# Reading an antibody interface with a Rad60/SUMO-like domain

The starting design was an antibody Fv, a heavy and a light variable domain, set against a Rad60/SUMO-like domain-containing protein from Pentapetalae. Every structure and outcome here was computed, not measured in an assay.

Target sequence: MVRAVEESVRKDLDAALQSSPKSVAKEPVEPPPSDREKLVISIQDKDGLKQFRVYMDDKFERLFKMYADRIKVDTKNLVFCFDGDKINPAATPNSLEMEENDIIEVHVKST

Starting design: VH: EVKLVESEGGLVQPGSSMKFSCTASGFKRIKRRMAWVRQVPGKGLEWVANIGRKSDDADYLDSLKSRFIISRDNAKNILYLQMSSLKSEDTATYYCARGLSRLELDYWGQGTTLTVSS VL: DIVMTQSQKFMSTSVGDRVSVTCKASQNIYSYLAWYQQKPGQSPKALIYSASTRFSGVPDRFTGSGSGTDFTLTINNVQSEDLAYFCQQAVSPPSTFGGGTKLEIK

Predicted complex (target, then binder):
């Protein structure tokens, strides 16, 4: 095991890759929030592409509310998808392993 | 640098089966929808199928879904197209491509040619 | 299926010219349209998506416009290697492509 923990002893293996190492938790205690990693995400809807700069560790519920408020639709009426899968509003760009300019597609609920 | 390379094509008889693979090279695992598009002589480009990044959903051109199966091995960065009951109209150059969105494509492979003929 | 029509299969032009390649959809596809370039002996390459957004690294001499059913790819400063252009509707599967427009360079 190595986990790393060990590190502390206690690692590596679960180095599970980190294509997105942004959720480092311990002792990063990062005082300057301006150092939090950001990402540009594109939202594609019927009118084209709109770009948003978000923190990698912010929940999508904030982005979805900002988008819905701008187009004047209740978020309950929208479905947000990444790669064809519905996005959990509690997820983060980190947890979906998103990259710069990745596209979220927006659909209006018709059910 | 992401580079997509399709497996070698070939000449086969009608009724045969064939499987294409597409290997992504580069140090990033492809975490996007992947697609197959073919270029039919005289008819241009035809979208064949795509598959989601988790391999849990696929869309097919309706006329092909009974004979063609798209799949992927995410650990190896390989996309597959299994083709059965091949017909002369399946003669084409087959491209693998990475999805930018559900249907839009940002990177294309070099292409591999299938000829189905007696 | 949504039929994508590129009514001009060939267009004669010269290096340095400005040309417009058109694409018409059989029904409203909003802005879900992509453009691809294909040079002789090469695979297609992405140029434009969402009707007007250039793919990374694409020169600004390529401009996409239109929405709904009528779309245009404008190519400024045509170069000797600008050969074939295809549009694609990306609104619903099965996705469909236009028949292509080939530039014949003098």
């Amino acid at each position: 095991m190595v986990r790393a923990v060990e590190e502390s002893v206690r690692k590596d293996l679960d180095a599970a890759l980190q294509s997105s190492p942004k959720s480092v938790a311990k002792e990063p205690v990062e005082p300057p929030p301006s150092d939090r990693e950001k990402l540009v995400i594109s939202i594609q809807d019927k009118d084209g592409l709109k770009q948003f700069r978000v923190y990698m560790d912010d929940k999508f519920e904030r982005l979805f509310k900002m988008y819905a408020d701008r187009i004047k639709v209740d978020t309950k009426n929208l479905v947000f998808c990444f790669d064809g899968d519905k996005i959990n509003p509690a997820a983060t760009p980190n947890s979906l392993e998103m990259e710069e300019n990745d596209i979220i597609e927006v659909h209006v609920k018709s059910t | 640098e992401v580079k997509l390379v399709e497996s070698e094509g070939g000449l086969v008889q009608p009724g045969s089966s064939m499987k294409f693979s597409c290997t992504a090279s580069g140090f990033k695992r492809i975490k996007r929808r992947m697609a197959w598009v073919r270029q039919v002589p005289g008819k241009g480009l035809e979208w064949v199928a795509n598959i989601g990044r988790k391999s849990d959903d696929a869309d097919y051109l309706d006329s092909l879904k009974s004979r063609f199966i798209i799949s992927r091995d995410n650990a190896k960065n390989i996309l597959y197209l299994q083709m059965s009951s091949l017909k002369s109209e399946d003669t084409a150059t087959y491209y693998c491509a990475r999805g930018l969105s559900r249907l839009e494509l940002d990177y294309w492979g070099q292409g591999t040619t299938l000829t189905v003929s007696s | 299926d949504i039929v994508m029509t590129q009514s001009q299969k060939f267009m004669s032009t010269s290096v340095g010219d400005r040309v417009s390649v058109t694409c018409k959809a059989s029904q409203n596809i909003y802005s879900y349209l992509a453009w691809y370039q294909q040079k002789p002996g090469q695979s297609p390459k992405a140029l434009i998506y969402s009707a007007s957004t250039r793919f990374s690294g694409v020169p600004d001499r390529f401009t996409g416009s239109g929405s709904g059913t009528d779309f245009t790819l404008t190519i400024n400063n045509v170069q000797s290697e600008d050969l074939a252009y295809f549009c694609q509707q990306a609104v619903s599967p099965p996705s469909t492509f236009g028949g292509g427009t080939k530039l014949e360079i003098k």

Numbering is sequential along each chain. Binder residues are marked heavy or light; the others belong to the target.

The heavy chain presented basic side chains to acidic target loops. Heavy K31 formed a salt bridge with E97, heavy R32 with E99 and D102, and heavy R53 with D83, which heavy R33 also contacted. In CDR-H3, heavy L100 and heavy S101 rested on the strand residue I103.

The light chain covered the target from Q44 to L49. Light Y32 lay against Q44, D45 and K46, while light Y49, light S50 and light T53 gathered around L49.

## 1. Light S31P + light T53S

This mutant was predicted to bind more weakly than the starting design, which remained the current lead. In CDR-L1, light S31 had only grazed K46, D47 and G48. Proline pressed against D45, K46 and G48, but neighbouring light Y32 lost its packing and hydrogen bond with K46. In CDR-L2, removing the methyl group of light T53 loosened contact with L49. Either loss could have outweighed the new packing.

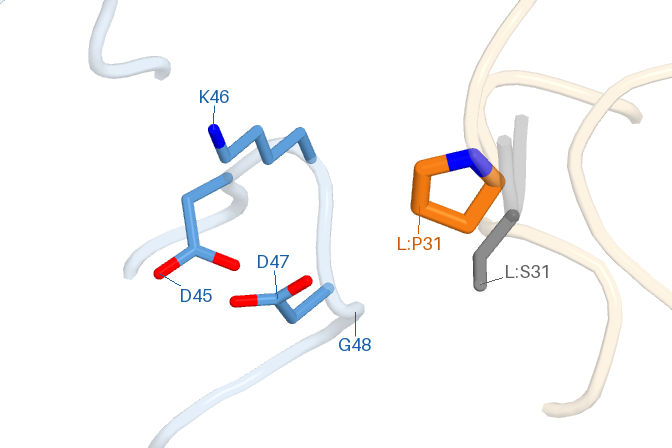
Light S31P beside target D45, K46, D47 and G48, with the old side chain gray, the new one orange and target residues blue. The close-ups each come from a single predicted structure, whose polar contacts are dashed; the text follows the consensus of the predictions, so the two can differ.

## 2. Heavy L100F + light S50D

The predicted interface for this pair was far worse than that of the current lead. Heavy L100 had rested on I103, and light S50 had hydrogen-bonded to Q44 while touching L49. The mutant could not be placed reliably, so its contacts are unknown. The larger ring may have crowded I103, or the new charge may have been costly beside nonpolar L49.

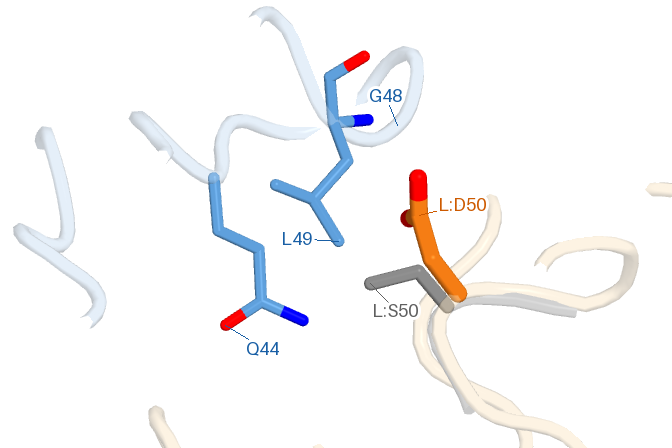
Light S50D laid onto the earlier design's pose, with target Q44, G48 and L49.

## 3. Heavy R32G + light Y32R

Computationally, this mutant bound less favorably than the current lead. Glycine gave up the salt bridges from heavy R32 to E99 and D102. Light R32 gained a hydrogen bond to Q44 and a salt bridge to E105, but lacked tyrosine's contacts with D45 and K46. The new charge pair apparently did not repay the combined losses.

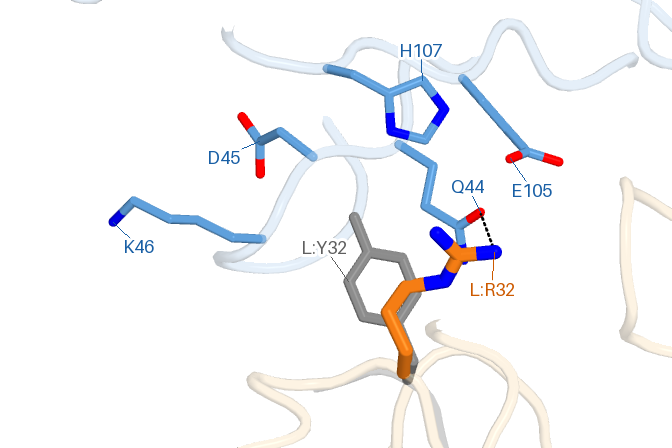
Light Y32R with target Q44, D45, K46, E105 and H107.

## 4. Heavy S101D

With heavy S101D, predicted binding was far weaker than the current lead's. Serine had sat against I103, and no dependable pose emerged with aspartate. A carboxylate probably suited this spot poorly: it would have to shed water beside a hydrophobic residue, with acidic D102 and E105 nearby.

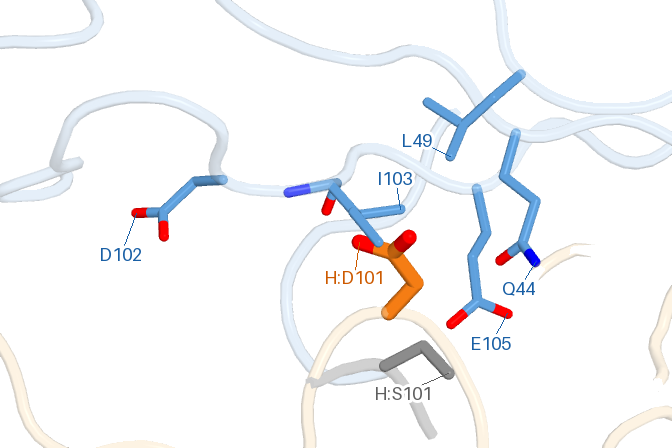
Heavy S101D laid onto the earlier design's pose, with target Q44, L49, D102, I103 and E105.

## 5. Light S50N + light T53M

The modelled interface for these mutations fell far below that of the current lead. Both original residues had touched L49, and light S50 had also hydrogen-bonded to Q44. Larger side chains may not have fitted against this strand, though the mutant's placement was too uncertain to tell.

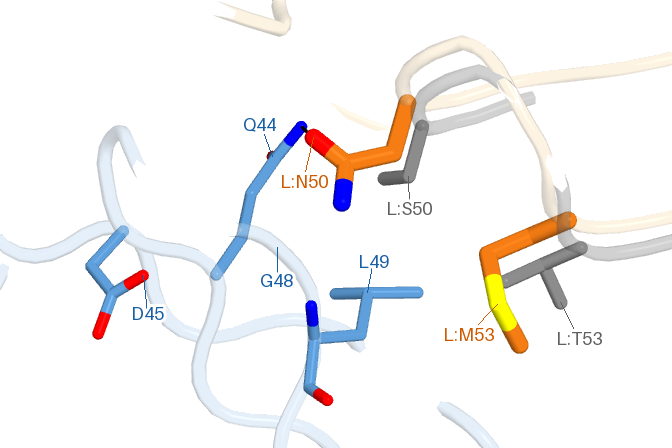
Light S50N + light T53M with target Q44, D45, G48 and L49.

## 6. Light S31A

The binder carrying light S31A was computed to bind more favorably and became the current lead. Where serine had made only glancing contact, alanine packed against D47 and formed a backbone-to-backbone hydrogen bond with K46. Light Y32 also gained a hydrogen bond to the V106 backbone. A small nonpolar side chain seems to have let CDR-L1 settle against the target loop.

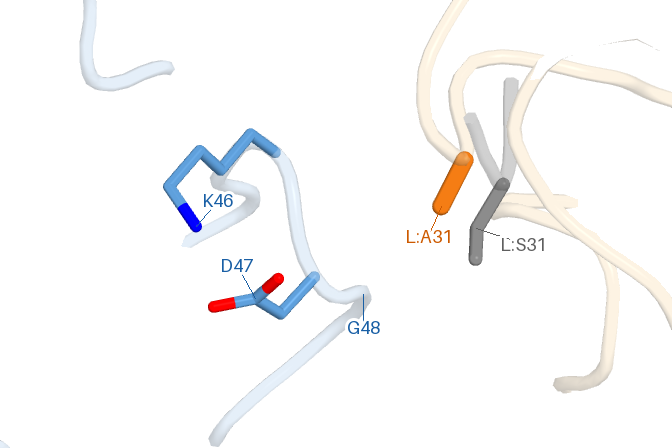
Light S31A with target K46, D47 and G48.

## 7. Heavy I30L + heavy R32T

This mutant was expected to bind more weakly than the current lead. Neither residue at heavy position 30 made lasting target contact. Heavy T32 lost arginine's salt bridge to D102 and merely brushed D83, while heavy R53 came off F82. Losing a long, positive side chain is the likelier cause, although the mutations were not separated.

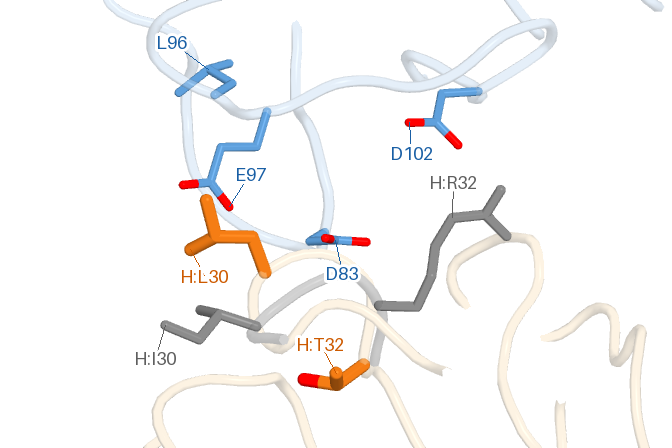
Heavy I30L + heavy R32T with target D83, L96, E97 and D102.

## 8. Light Y32E + light T53F

The computed interface for this pair was much poorer than the current lead's. Light Y32 had covered Q44, D45 and K46, and light T53 had touched L49; the mutant had no trustworthy pose. Replacing a ring with an acid near D45 could have hurt, as could the added bulk beside L49.

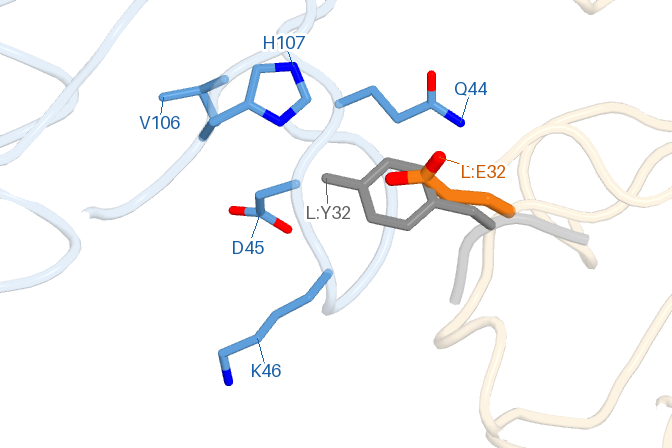
Light Y32E with target Q44, D45, K46, V106 and H107.

## 9. Light A51V

Computationally, light A51V bound comparably to the current lead, and it was not kept. Neither alanine nor valine at this CDR-L2 position steadily engaged the target. Some contacts elsewhere disappeared, including the bond from light Y32 to V106, without an evident net cost.

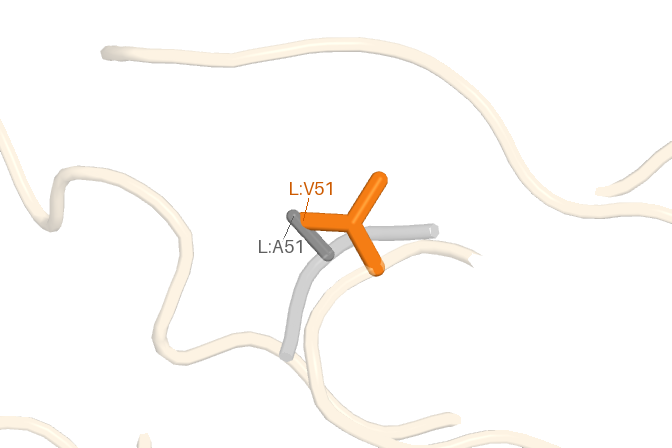
Light A51V, with no target residue close enough to be drawn.

## 10. Heavy E104N

This mutant was predicted to bind about as strongly as the current lead, which stayed unchanged. Heavy E104 in CDR-H3 had hydrogen-bonded to Q44, whereas asparagine scarcely reached it. Either that bond contributed little, or new packing between heavy S101 and E105 compensated.

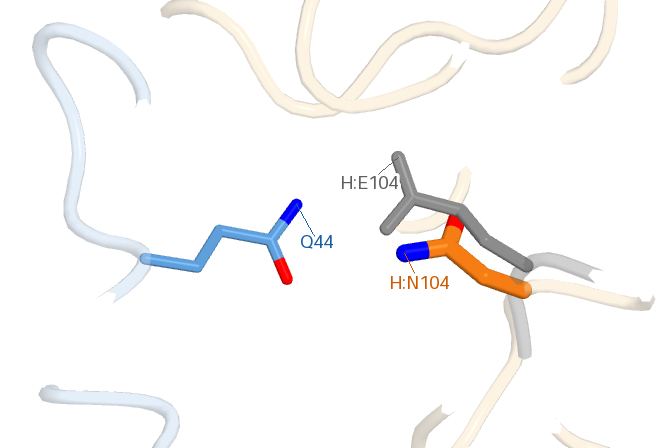
Heavy E104N with target Q44.

## 11. Heavy S101G + light Y49N

The predicted interface for this pair was better, making it the current lead. Heavy G101 kept only faint contact with I103. In the framework, light N49 still packed against target L49 but lost tyrosine's contact with I103.

Elsewhere, heavy R102 gained hydrogen bonds to Q44 and H107, and heavy R32 regained its salt bridge to E99, although some heavy-chain contacts with F82 and D83 were lost. Smaller residues may have allowed the loops to reseat, but neither mutation can be credited alone.

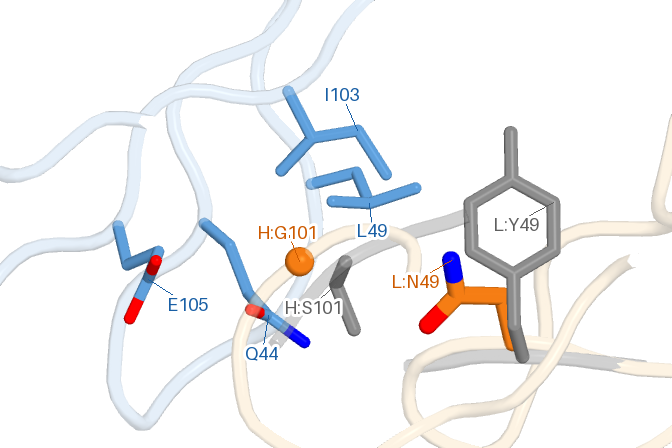
Heavy S101G + light Y49N with target Q44, L49, I103 and E105.

## 12. Heavy R33G + heavy G52S

In the prediction, this mutant bound less favorably than the current lead. Heavy R33 had packed against D83, while glycine offered only a backbone hydrogen bond. Heavy position 52, in CDR-H2, hardly touched D83 before or after. Removing a basic side chain from beside this acidic loop is a plausible explanation.

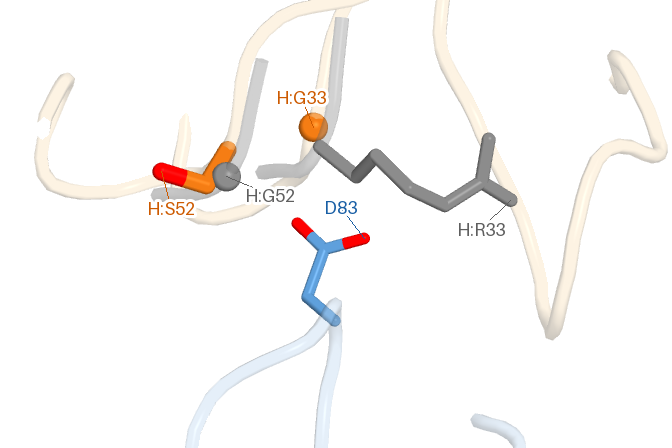
Heavy R33G + heavy G52S with target D83.

## 13. Light Y32K + light N49D

Predicted binding for this pair was far weaker than the current lead's. Lysine replaced the tyrosine that had lain along Q44, D45 and K46, and aspartate put a charge where light N49 had met the target's nonpolar L49. Either could have been disruptive, but no reliable pose was available to show how.

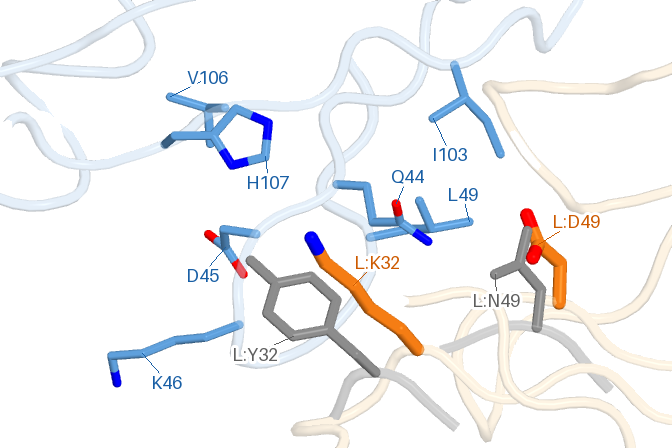
Light Y32K + light N49D with target Q44, D45, K46, L49, I103, V106 and H107.

## 14. Heavy R32K + heavy G52S

The modelled interface improved with these mutations, and the mutant became the current lead. Heavy K32 kept the salt bridges to E99 and D102 but released D83, which arginine had also held. Heavy R33 now formed a salt bridge with D83, and heavy R53 recovered its F82 packing and backbone bond to D83. Heavy R102 lost its bonds to Q44 and H107.

The basic residues may have shared the acidic patch more effectively. Heavy S52 still only grazed D83, but an indirect contribution cannot be excluded.

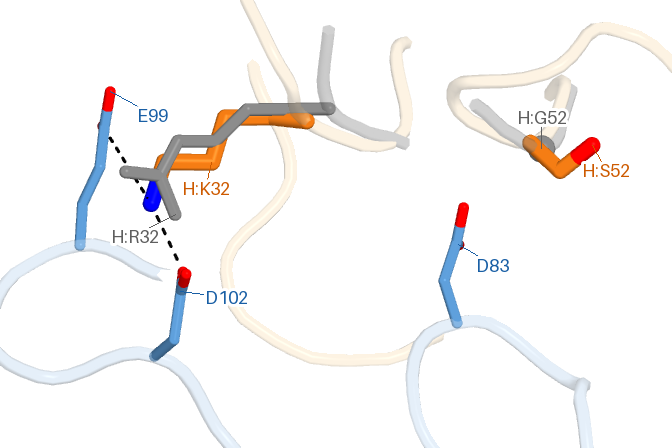
Heavy R32K + heavy G52S, with the old binder laid onto the new pose, beside target D83, E99 and D102.

## 15. Heavy K31V + light T53S

Computationally, this mutant bound less well than the current lead. Heavy K31 had rested against E97, whereas valine made no stable contact, and heavy R29 engaged E97 instead. Light S53 still packed against L49. This points toward the lost lysine, though light T53S appeared in both this mutant and the first and may share responsibility.

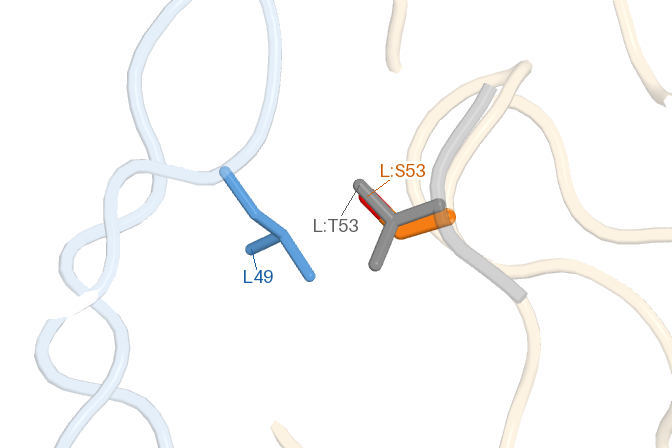
Light T53S with target L49.

## 16. Heavy R53Y

Heavy R53Y was predicted to bind more weakly than the current lead and was not kept. Arginine had packed against F82 and D83, formed a salt bridge with D83 and hydrogen-bonded to the L96 backbone. Tyrosine held no steady contact. The pose shifted, and the salt bridges from heavy K32 to E99 and heavy R33 to D83 disappeared, suggesting that heavy R53 had helped position its neighbours.

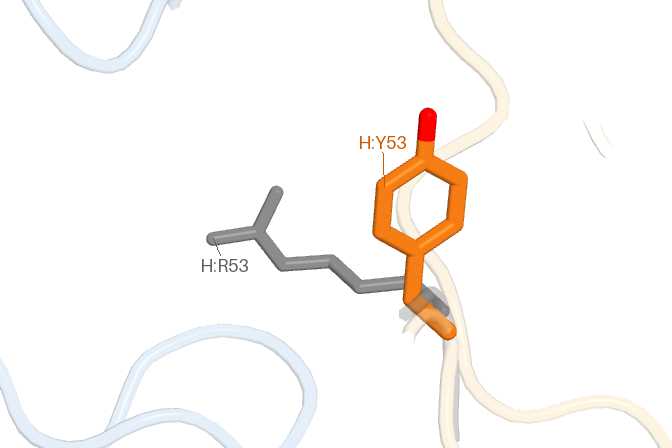
Heavy R53Y, with the old binder laid onto the new pose and no target residue close enough to be drawn.

## The final design and what the target wants

The best design was mutant 14, carrying light S31A + light Y49N + heavy R32K + heavy G52S + heavy S101G. Its interface was predicted with confidence and was far better than the starting one.

Final design: VH: EVKLVESEGGLVQPGSSMKFSCTASGFKRIKKRMAWVRQVPGKGLEWVANISRKSDDADYLDSLKSRFIISRDNAKNILYLQMSSLKSEDTATYYCARGLGRLELDYWGQGTTLTVSS VL: DIVMTQSQKFMSTSVGDRVSVTCKASQNIYAYLAWYQQKPGQSPKALINSASTRFSGVPDRFTGSGSGTDFTLTINNVQSEDLAYFCQQAVSPPSTFGGGTKLEIK

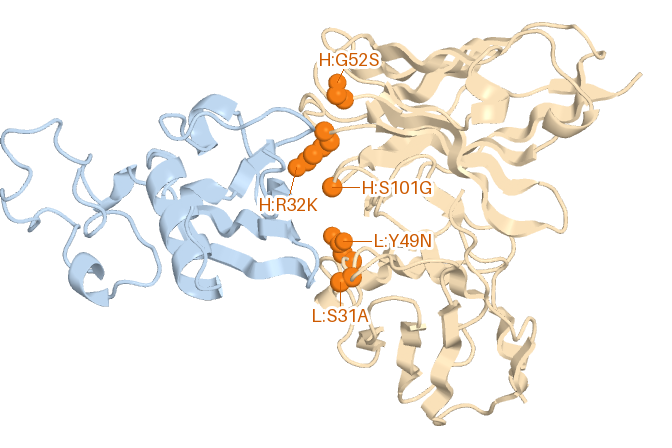
The whole final complex, with the target pale blue, the binder pale orange and side chains that differ from the start as orange spheres.

The predictions favored a basic cluster facing D83, E97, E99 and D102: lysines at heavy 31 and 32, and arginines at heavy 33 and 53. Every mutant that removed one of these charges fared worse, although only heavy 53 was tested alone.

Along the target's Q44 to L49, they favored alanine at light 31 and designs that kept tyrosine at light 32, serine at light 50 and threonine at light 53. Near I103 and L49, glycine at heavy 101 and asparagine at light 49 were favored as a pair, with leucine retained at heavy 100. Light 51 and heavy 104 each tolerated the one substitution tried.

The predictions argued most strongly against an acid at heavy 101 and, on evidence from paired mutations, against charged replacements for light Y32 and added bulk or negative charge beside the target's L49 and I103.